The target was a bacterial cytidine deaminase.

Target sequence: MNYRDGRHKQNEKTNPVKKINDDNNKTGDNDRNKVVIPEDALIRAAFKILPMAYAPYSHFHVGAALLGKSGNIYTGINIENASYTPTNCAERTAFFKAVSHGEKEFKAIAVCGGRDGIVDSYVFPCGVCRQVMREFCRPEDFIIYIAKSPKDYREYKLKELLPYGFGPEDLK

Starting binder sequence: GLKEKIKRFKKLFKQYLLYVYDMDEEEYKKFVKENFKSIKDMVEWFKKEGYDRVFARYVKELKKLQ

Predicted complex (target, then binder):
Amino acid sequence: MNYRDGRHKQNEKTNPVKKINDDNNKTGDNDRNKVVIPEDALIRAAFKILPMAYAPYSHFHVGAALLGKSGNIYTGINIENASYTPTNCAERTAFFKAVSHGEKEFKAIAVCGGRDGIVDSYVFPCGVCRQVMREFCRPEDFIIYIAKSPKDYREYKLKELLPYGFGPEDLK
Amino acid sequence: GLKEKIKRFKKLFKQYLLYVYDMDEEEYKKFVKENFKSIKDMVEWFKKEGYDRVFARYVKELKKLQ
């Protein structure tokens, strides 16, 4: 079987990572402070892990790929429990994995999901998962990709999905 | 039924090839035509991608329904 052969592209000429631009444009806008995220690679990682979801009760699969400040990608799947409450969402699984590996700061997460792992709609994080993001991420900077495919996704900042969220700073 | 489960498996299989292997529709159709004679072959290929432990229950049900 020659399934790796016959792919549409042989080169990796497309580079999602924007080169550093230090021309300090005269407008003083935010271009020099832009975070460059490999969203195509991140979204594809979420789709790659998606079939691994453990969802014997709902059959709703979710895959997530979390990008740390280190550049490492941590994937997660939803892991259901028969008593329901201990069920762990894909996003939380990815965060717990990353934190367990010593990751402290995060840039972005990609999420995809659907019944039986077939993705035909935008699947947003639940409120619990948004609160987990708030614990580890700056709401103004952390980016959430809600993907139907690598070419069809929505981009949000955490503050858009959890406005006025409760964070560590509130527990002085 | 069996027909519906086969349809859903093929949809998942296609999604995986398009999005993980970055195929377009024409590449996908050619790849499938050239490499698989049956749904059983497709199931075995998918298992070799590493999904035999967690995904095995789903695949196992499809095999029982052939």

All structures and binding effects described here came from computation rather than from experiment.

## Mutant 1: Y21E+W45F

In the starting design, the first template, binder Tyr21 (helix 1) lay against target Tyr3, and binder Trp45 (helix 3) against target Met1 and Tyr3. The double substitution was predicted to be tolerated, and the template was retained. The binder shifted, neither new residue kept a steady contact, and its Tyr16 left target Pro51, suggesting that these interactions contributed little.

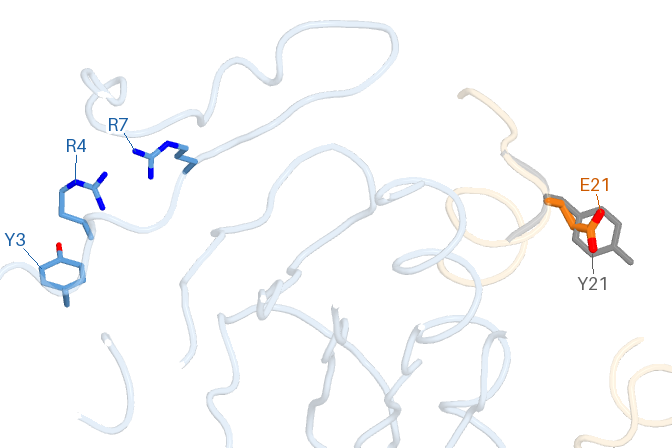
Y21E beside target Tyr3, Arg4 and Arg7, with the old side chain gray, the new one orange and target residues blue. The close-ups each come from a single predicted structure, whose polar contacts are dashed; the text counts only contacts that most of the models share.

## Mutant 2: K11F+Q15E

On helix 1, Lys11 rested on target Ile118, while Gln15 packed against target Phe47 and Val119 and hydrogen-bonded to the backbone of Gly117 and Val119. Predicted affinity was far lower, and no reliable binding mode emerged. Glutamate lacks the amide hydrogen-bond donor of glutamine and would bring charge into a largely nonpolar site, a plausible cause, although K11F may have contributed.

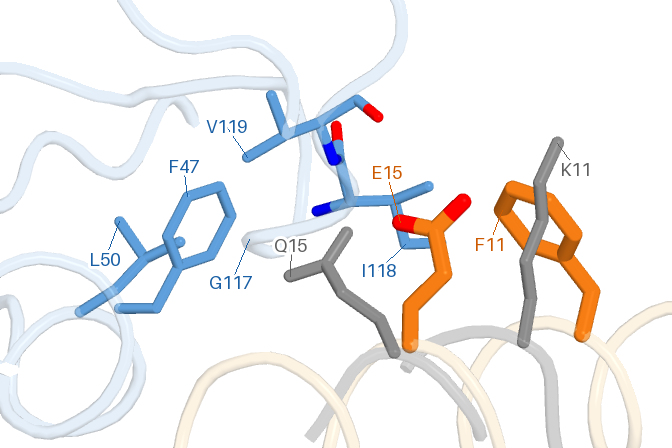
K11F+Q15E overlaid on the template's pose, near target Phe47, Gly117, Ile118 and Val119.

## Mutant 3: M23W+Y58H

Two binder loop residues were replaced: Met23, which grazed target Tyr3, and Tyr58, which lay against target Asp116. This mutant ranked worse. In a shifted pose, His58 still met Asp116, but Trp23 found no stable partner. The bulky indole may have been hard to accommodate, though the contacts offered no clear explanation.

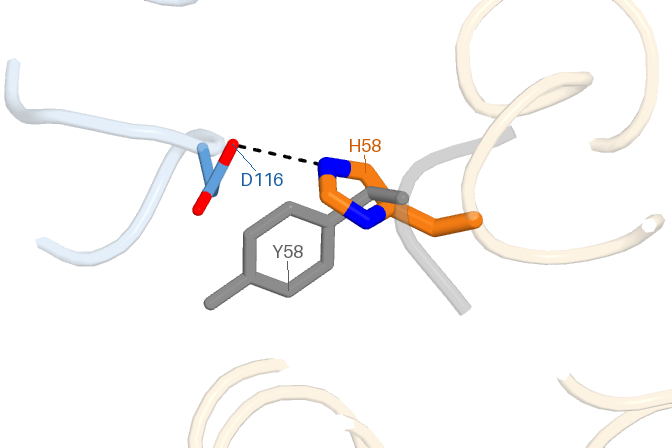
Y58H beside target Asp116.

## Mutant 4: K11E+L18F

Both substitutions fell in helix 1, where Lys11 contacted target Ile118 and Leu18 only brushed target Arg44. Together they were predicted to be damaging. The new residues kept the same contacts, while binder Tyr16 lost target Pro51. A negative charge at position 11 might have been unfavorable near the loop bearing target Asp116, but its effect could not be separated from that of L18F.

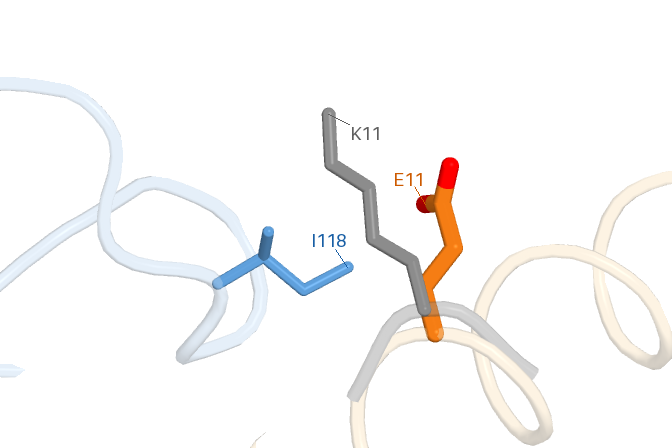
K11E beside target Ile118.

## Mutant 5: D22T+M23D

In the loop after helix 1, Asp22 formed a salt bridge with target Arg44, and Met23 lightly touched target Tyr3. The mutant ranked lower than the template. The binder moved and Asp23 took over the salt bridge, leaving Thr22 in marginal contact with target Val17 and Arg44. Preserving the charge pair was evidently not enough, perhaps because it required a less favorable placement.

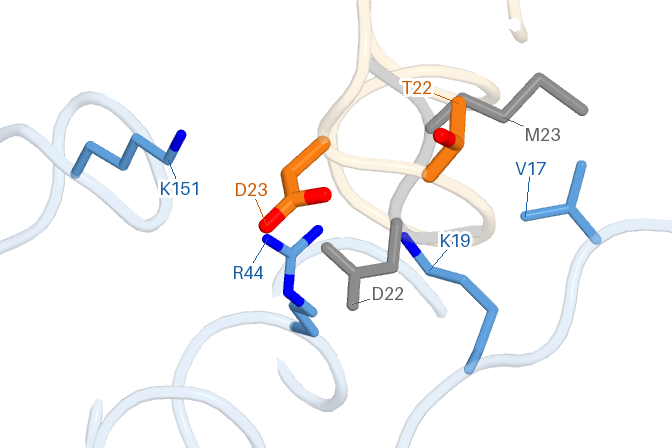
D22T+M23D with the old binder overlaid on the new pose, near target Val17, Lys19, Arg44 and Lys151.

## Mutant 6: Y16D+Y21E

Two helix 1 tyrosines became acidic: Tyr16, which rested on target Pro51, and Tyr21, which contacted target Tyr3. The pair ranked far worse, and the complex could not be modelled with confidence. Mutant 1 had tolerated both Y21E and the loss of the Pro51 contact, so the likelier cause was Asp16 itself, a charged, poorly helix-forming residue placed near a hydrophobic surface.

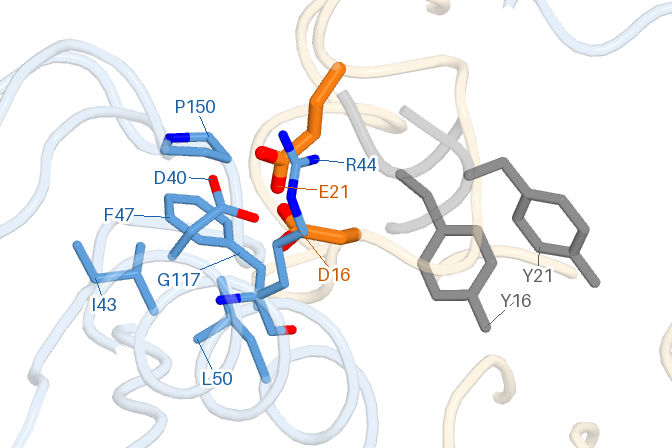
Y16D+Y21E overlaid on the template's pose, with target residues including Arg44, Phe47 and Leu50.

## Mutant 7: Y21P+Y58H

Binder Tyr21 and Tyr58 had packed against target Tyr3 and Asp116, respectively. With both replaced, predicted affinity was much lower. The pose changed, Pro21 made no lasting contact, His58 scarcely reached Asp116, and binder Tyr16 lost target Pro51. Since glutamate had been tolerated at position 21, proline probably distorted the end of helix 1, although Y58H had also appeared in an earlier lower-ranking mutant.

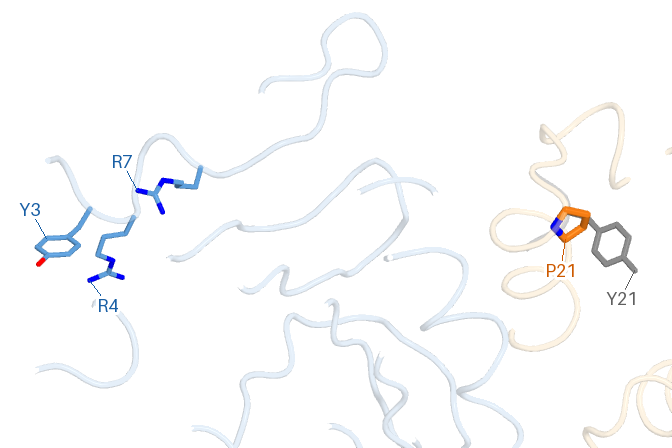
Y21P beside target Tyr3, Arg4 and Arg7.

## Mutant 8: V20W+V54L

Val20 (helix 1) sat against target Phe47 and Lys48, and Val54 (helix 4) against target Met52. Enlarging both was predicted to be severely damaging. Trp20 retained only Lys48, and Leu54 moved to target Pro51 and His61. Binder Leu12 gained target Ile118, but Tyr16 lost Pro51, and Tyr51 lost both its hydrogen bond to the target Lys48 backbone and its contact with Met52. The extra bulk seemingly pushed the binder out of register with this target helix.

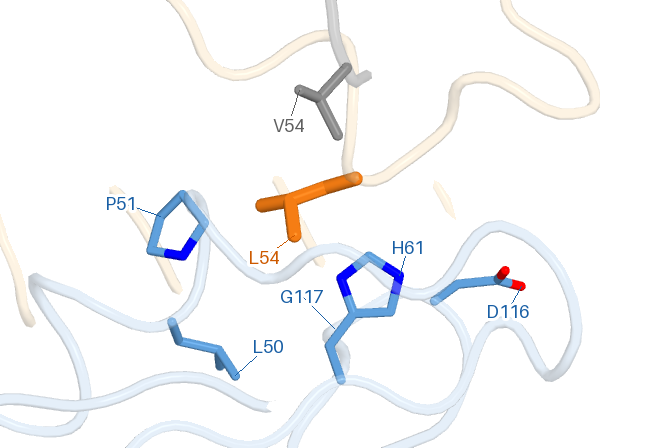
V54L with the old binder overlaid on the new pose, near target Leu50, Pro51 and His61.

## Mutant 9: D22G+W45F

These substitutions removed the acid that paired binder Asp22 with target Arg44, and shrank Trp45, which contacted target Met1 and Tyr3. The ranking was essentially unchanged, so the template stayed. After a shift in pose, Gly22 only grazed Arg44, Phe45 had no steady partner, and binder Tyr16 again left target Pro51. The salt bridge thus appeared dispensable.

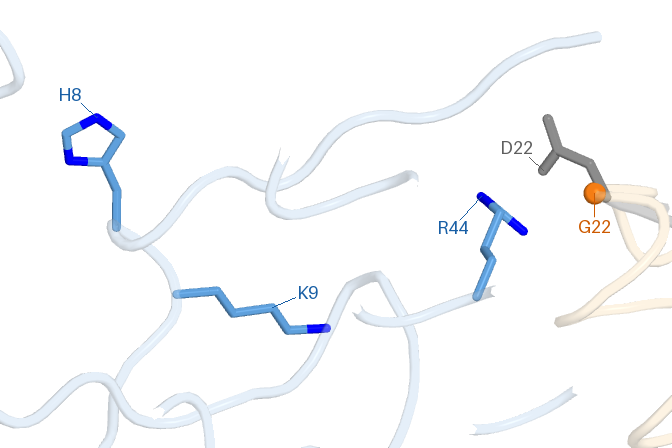
D22G near target His8, Lys9 and Arg44.

## Mutant 10: R8K+Y58D

Arg8 (helix 1) hydrogen-bonded to the backbone of target Arg115, formed a salt bridge with Asp116 and lay along Ile118; binder Tyr58 also touched Asp116. Predicted affinity remained about the same, and the mutant was not adopted. In the altered pose Lys8 kept only its interactions with Asp116, Asp58 made no stable contact, and binder Tyr16 gained target Lys48. Neither original side chain seemed essential.

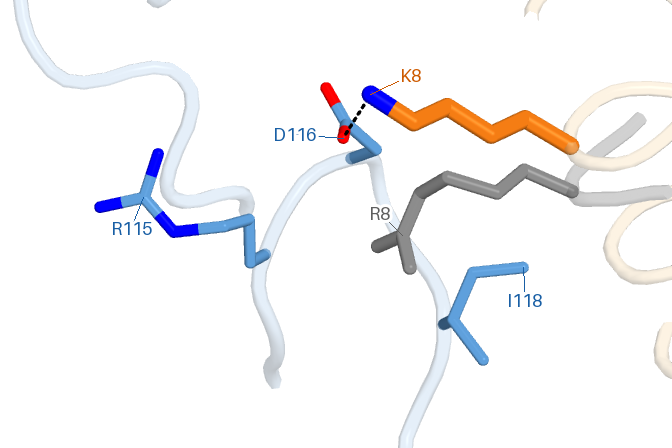
R8K beside target Arg115, Asp116 and Ile118.

## Mutant 11: R8W+D22G

Binder Arg8, which engaged target Arg115, Asp116 and Ile118, was replaced together with Asp22, the partner of target Arg44. Predicted affinity was higher, and this mutant became the template. Trp8 hydrogen-bonded to the Asp116 backbone and packed against Ile118, while Gly22 hardly reached Arg44. As the binder resettled, its Leu12 moved from target Gly117 to Ile118 and its Tyr16 left Pro51. D22G had been neutral alongside W45F, which pointed tentatively to Trp8, whose indole combines a hydrogen-bond donor with a broad nonpolar face.

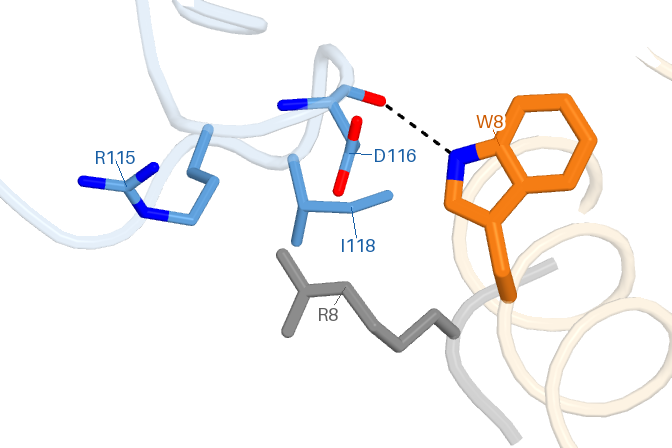
R8W beside target Arg115, Asp116 and Ile118.

## Mutant 12: W8K+F46L

In the new template, Trp8 held target Asp116 and Ile118, and Phe46 (helix 3) rested on target Pro51. The mutant ranked far lower. Lys8 formed a salt bridge with Asp116 but missed Ile118, and Leu46 lost Pro51. Binder Leu12 regained target Gly117, but Tyr51 and Arg53 lost interactions with target Met52, and Arg57 its hydrogen bond to target His59. Lysine had earlier matched arginine at position 8, so the drop probably reflected losing the tryptophan, the Phe46 packing, or both.

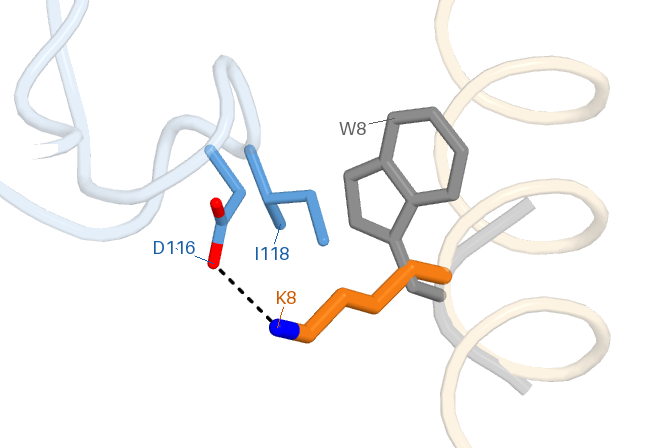
W8K beside target Asp116 and Ile118.

## Mutant 13: Y19I+E27R

Tyr19 (helix 1) packed against target Phe47, Ser149 and Pro150, and its backbone hydrogen-bonded to target Arg44; Glu27 (helix 2) had no steady target contact. The combination ranked worse. Ile19 kept the same partners and Arg27 found none, but binder Phe46 lost target Pro51 and Arg57 lost target His59. Isoleucine may have filled the site less well than an aromatic ring, although the charge reversal could also have mattered.

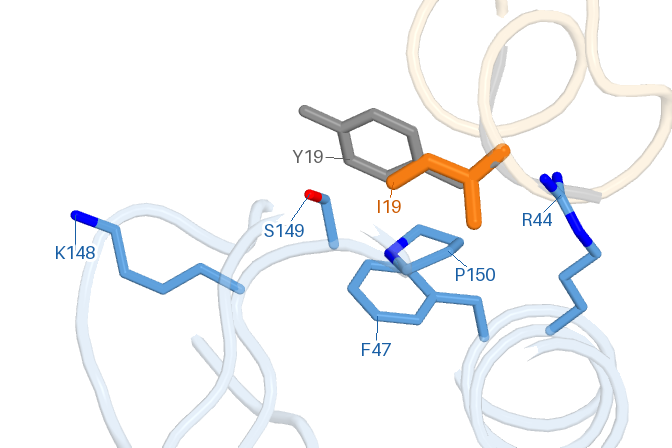
Y19I among target Arg44, Phe47, Lys148, Ser149 and Pro150.

## Mutant 14: V20F+Y21L

Binder Val20 contacted target Phe47 and Lys48, whereas Tyr21 no longer had a stable partner. Substituting both gave lower predicted affinity. Like Trp20 before it, Phe20 kept Lys48 but lost Phe47, and Leu21 remained unengaged. Helix 1 gained contacts with target Arg44, Asp116 and Gly117, while binder Arg53, Val54 and Arg57 lost contacts with target Met52, Pro51 and His59, respectively. Position 20 again appeared too cramped for a ring.

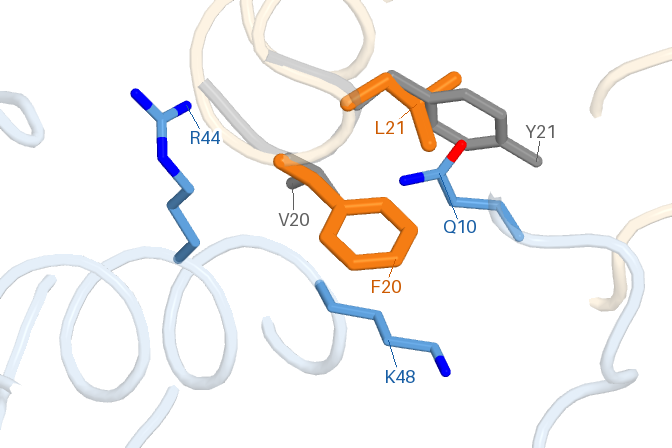
V20F+Y21L with the old binder overlaid on the new pose, near target Gln10, Arg44 and Lys48.

## Mutant 15: V43I+A56E

Neither Val43 (helix 3) nor Ala56 (helix 4) made steady contact with the target. The substitutions were predicted to be advantageous and were carried into the template. Both new residues also lacked target partners, and binder Arg57 exchanged its hydrogen bond to target His59 for packing against Pro56. These contacts did not explain the gain, which may have come indirectly from the binder's own packing or charge.

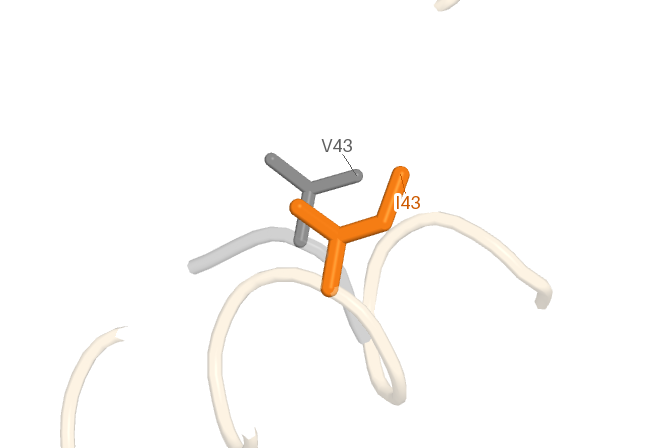
V43I, with no target residue close enough to be drawn.

## Mutant 16: L12A+V54I

Leu12 (helix 1) spanned target Pro51 and Ile118, and Val54 (helix 4) also lay on Pro51. This mutant ranked much worse. Ala12 only brushed Ile118, and Ile54 reached target His61 as well as Pro51. The binder shifted, its Arg57 leaving target Pro56 for His59 and a salt bridge with Asp116. Truncating Leu12 probably left a hydrophobic gap, and Ile54, like Leu54 earlier, may have crowded the interface.

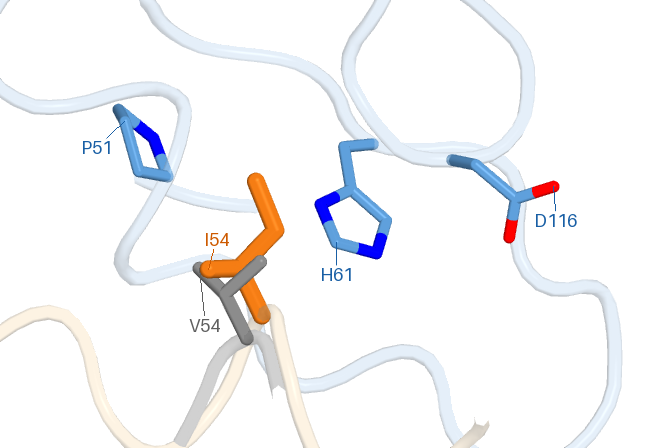
V54I with the old binder overlaid on the new pose, near target Pro51, His61 and Asp116.

## The final design and the target's preferences

The best design was mutant 15, carrying R8W+D22G+V43I+A56E. It ranked far better than the starting design and had a confidently predicted interface.

Final binder sequence: GLKEKIKWFKKLFKQYLLYVYGMDEEEYKKFVKENFKSIKDMIEWFKKEGYDRVFERYVKELKKLQ

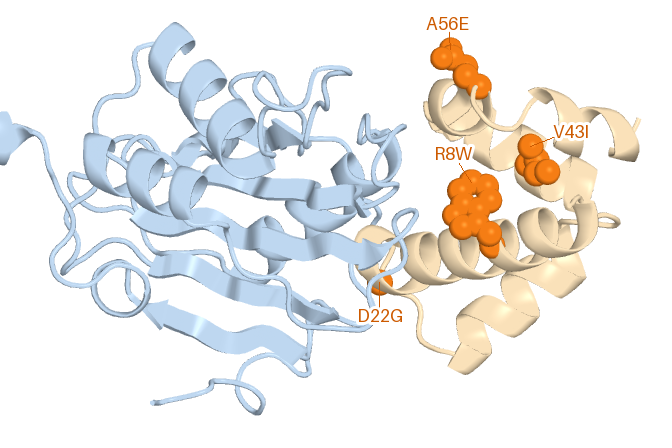
The final complex, with the target pale blue, the binder pale orange and side chains that differ from the start as orange spheres.

The predictions favored a binder that combined close nonpolar packing with hydrogen bonds to the target backbone, although paired substitutions left individual contributions uncertain. The target loop from Asp116 to Val119 was best served by tryptophan at binder position 8, lysine at 11, a full-sized aliphatic leucine at 12 and a neutral glutamine amide at 15. The target helix bearing Phe47, Lys48, Pro51 and Met52 suited aromatic Tyr19 and compact valines at 20 and 54. Binder Tyr51 and Arg53 added hydrogen bonds to that helix's backbone, and Arg57 packed on target Pro56, though these three were never varied.

Salt bridges to target Arg44 and Asp116, and contacts with the target's N-terminus, appeared expendable. The predictions argued against acidic residues at binder positions 11, 15 and 16, proline at 21, larger side chains at 20 and 54, and smaller ones at 8, 12, 19 and 46.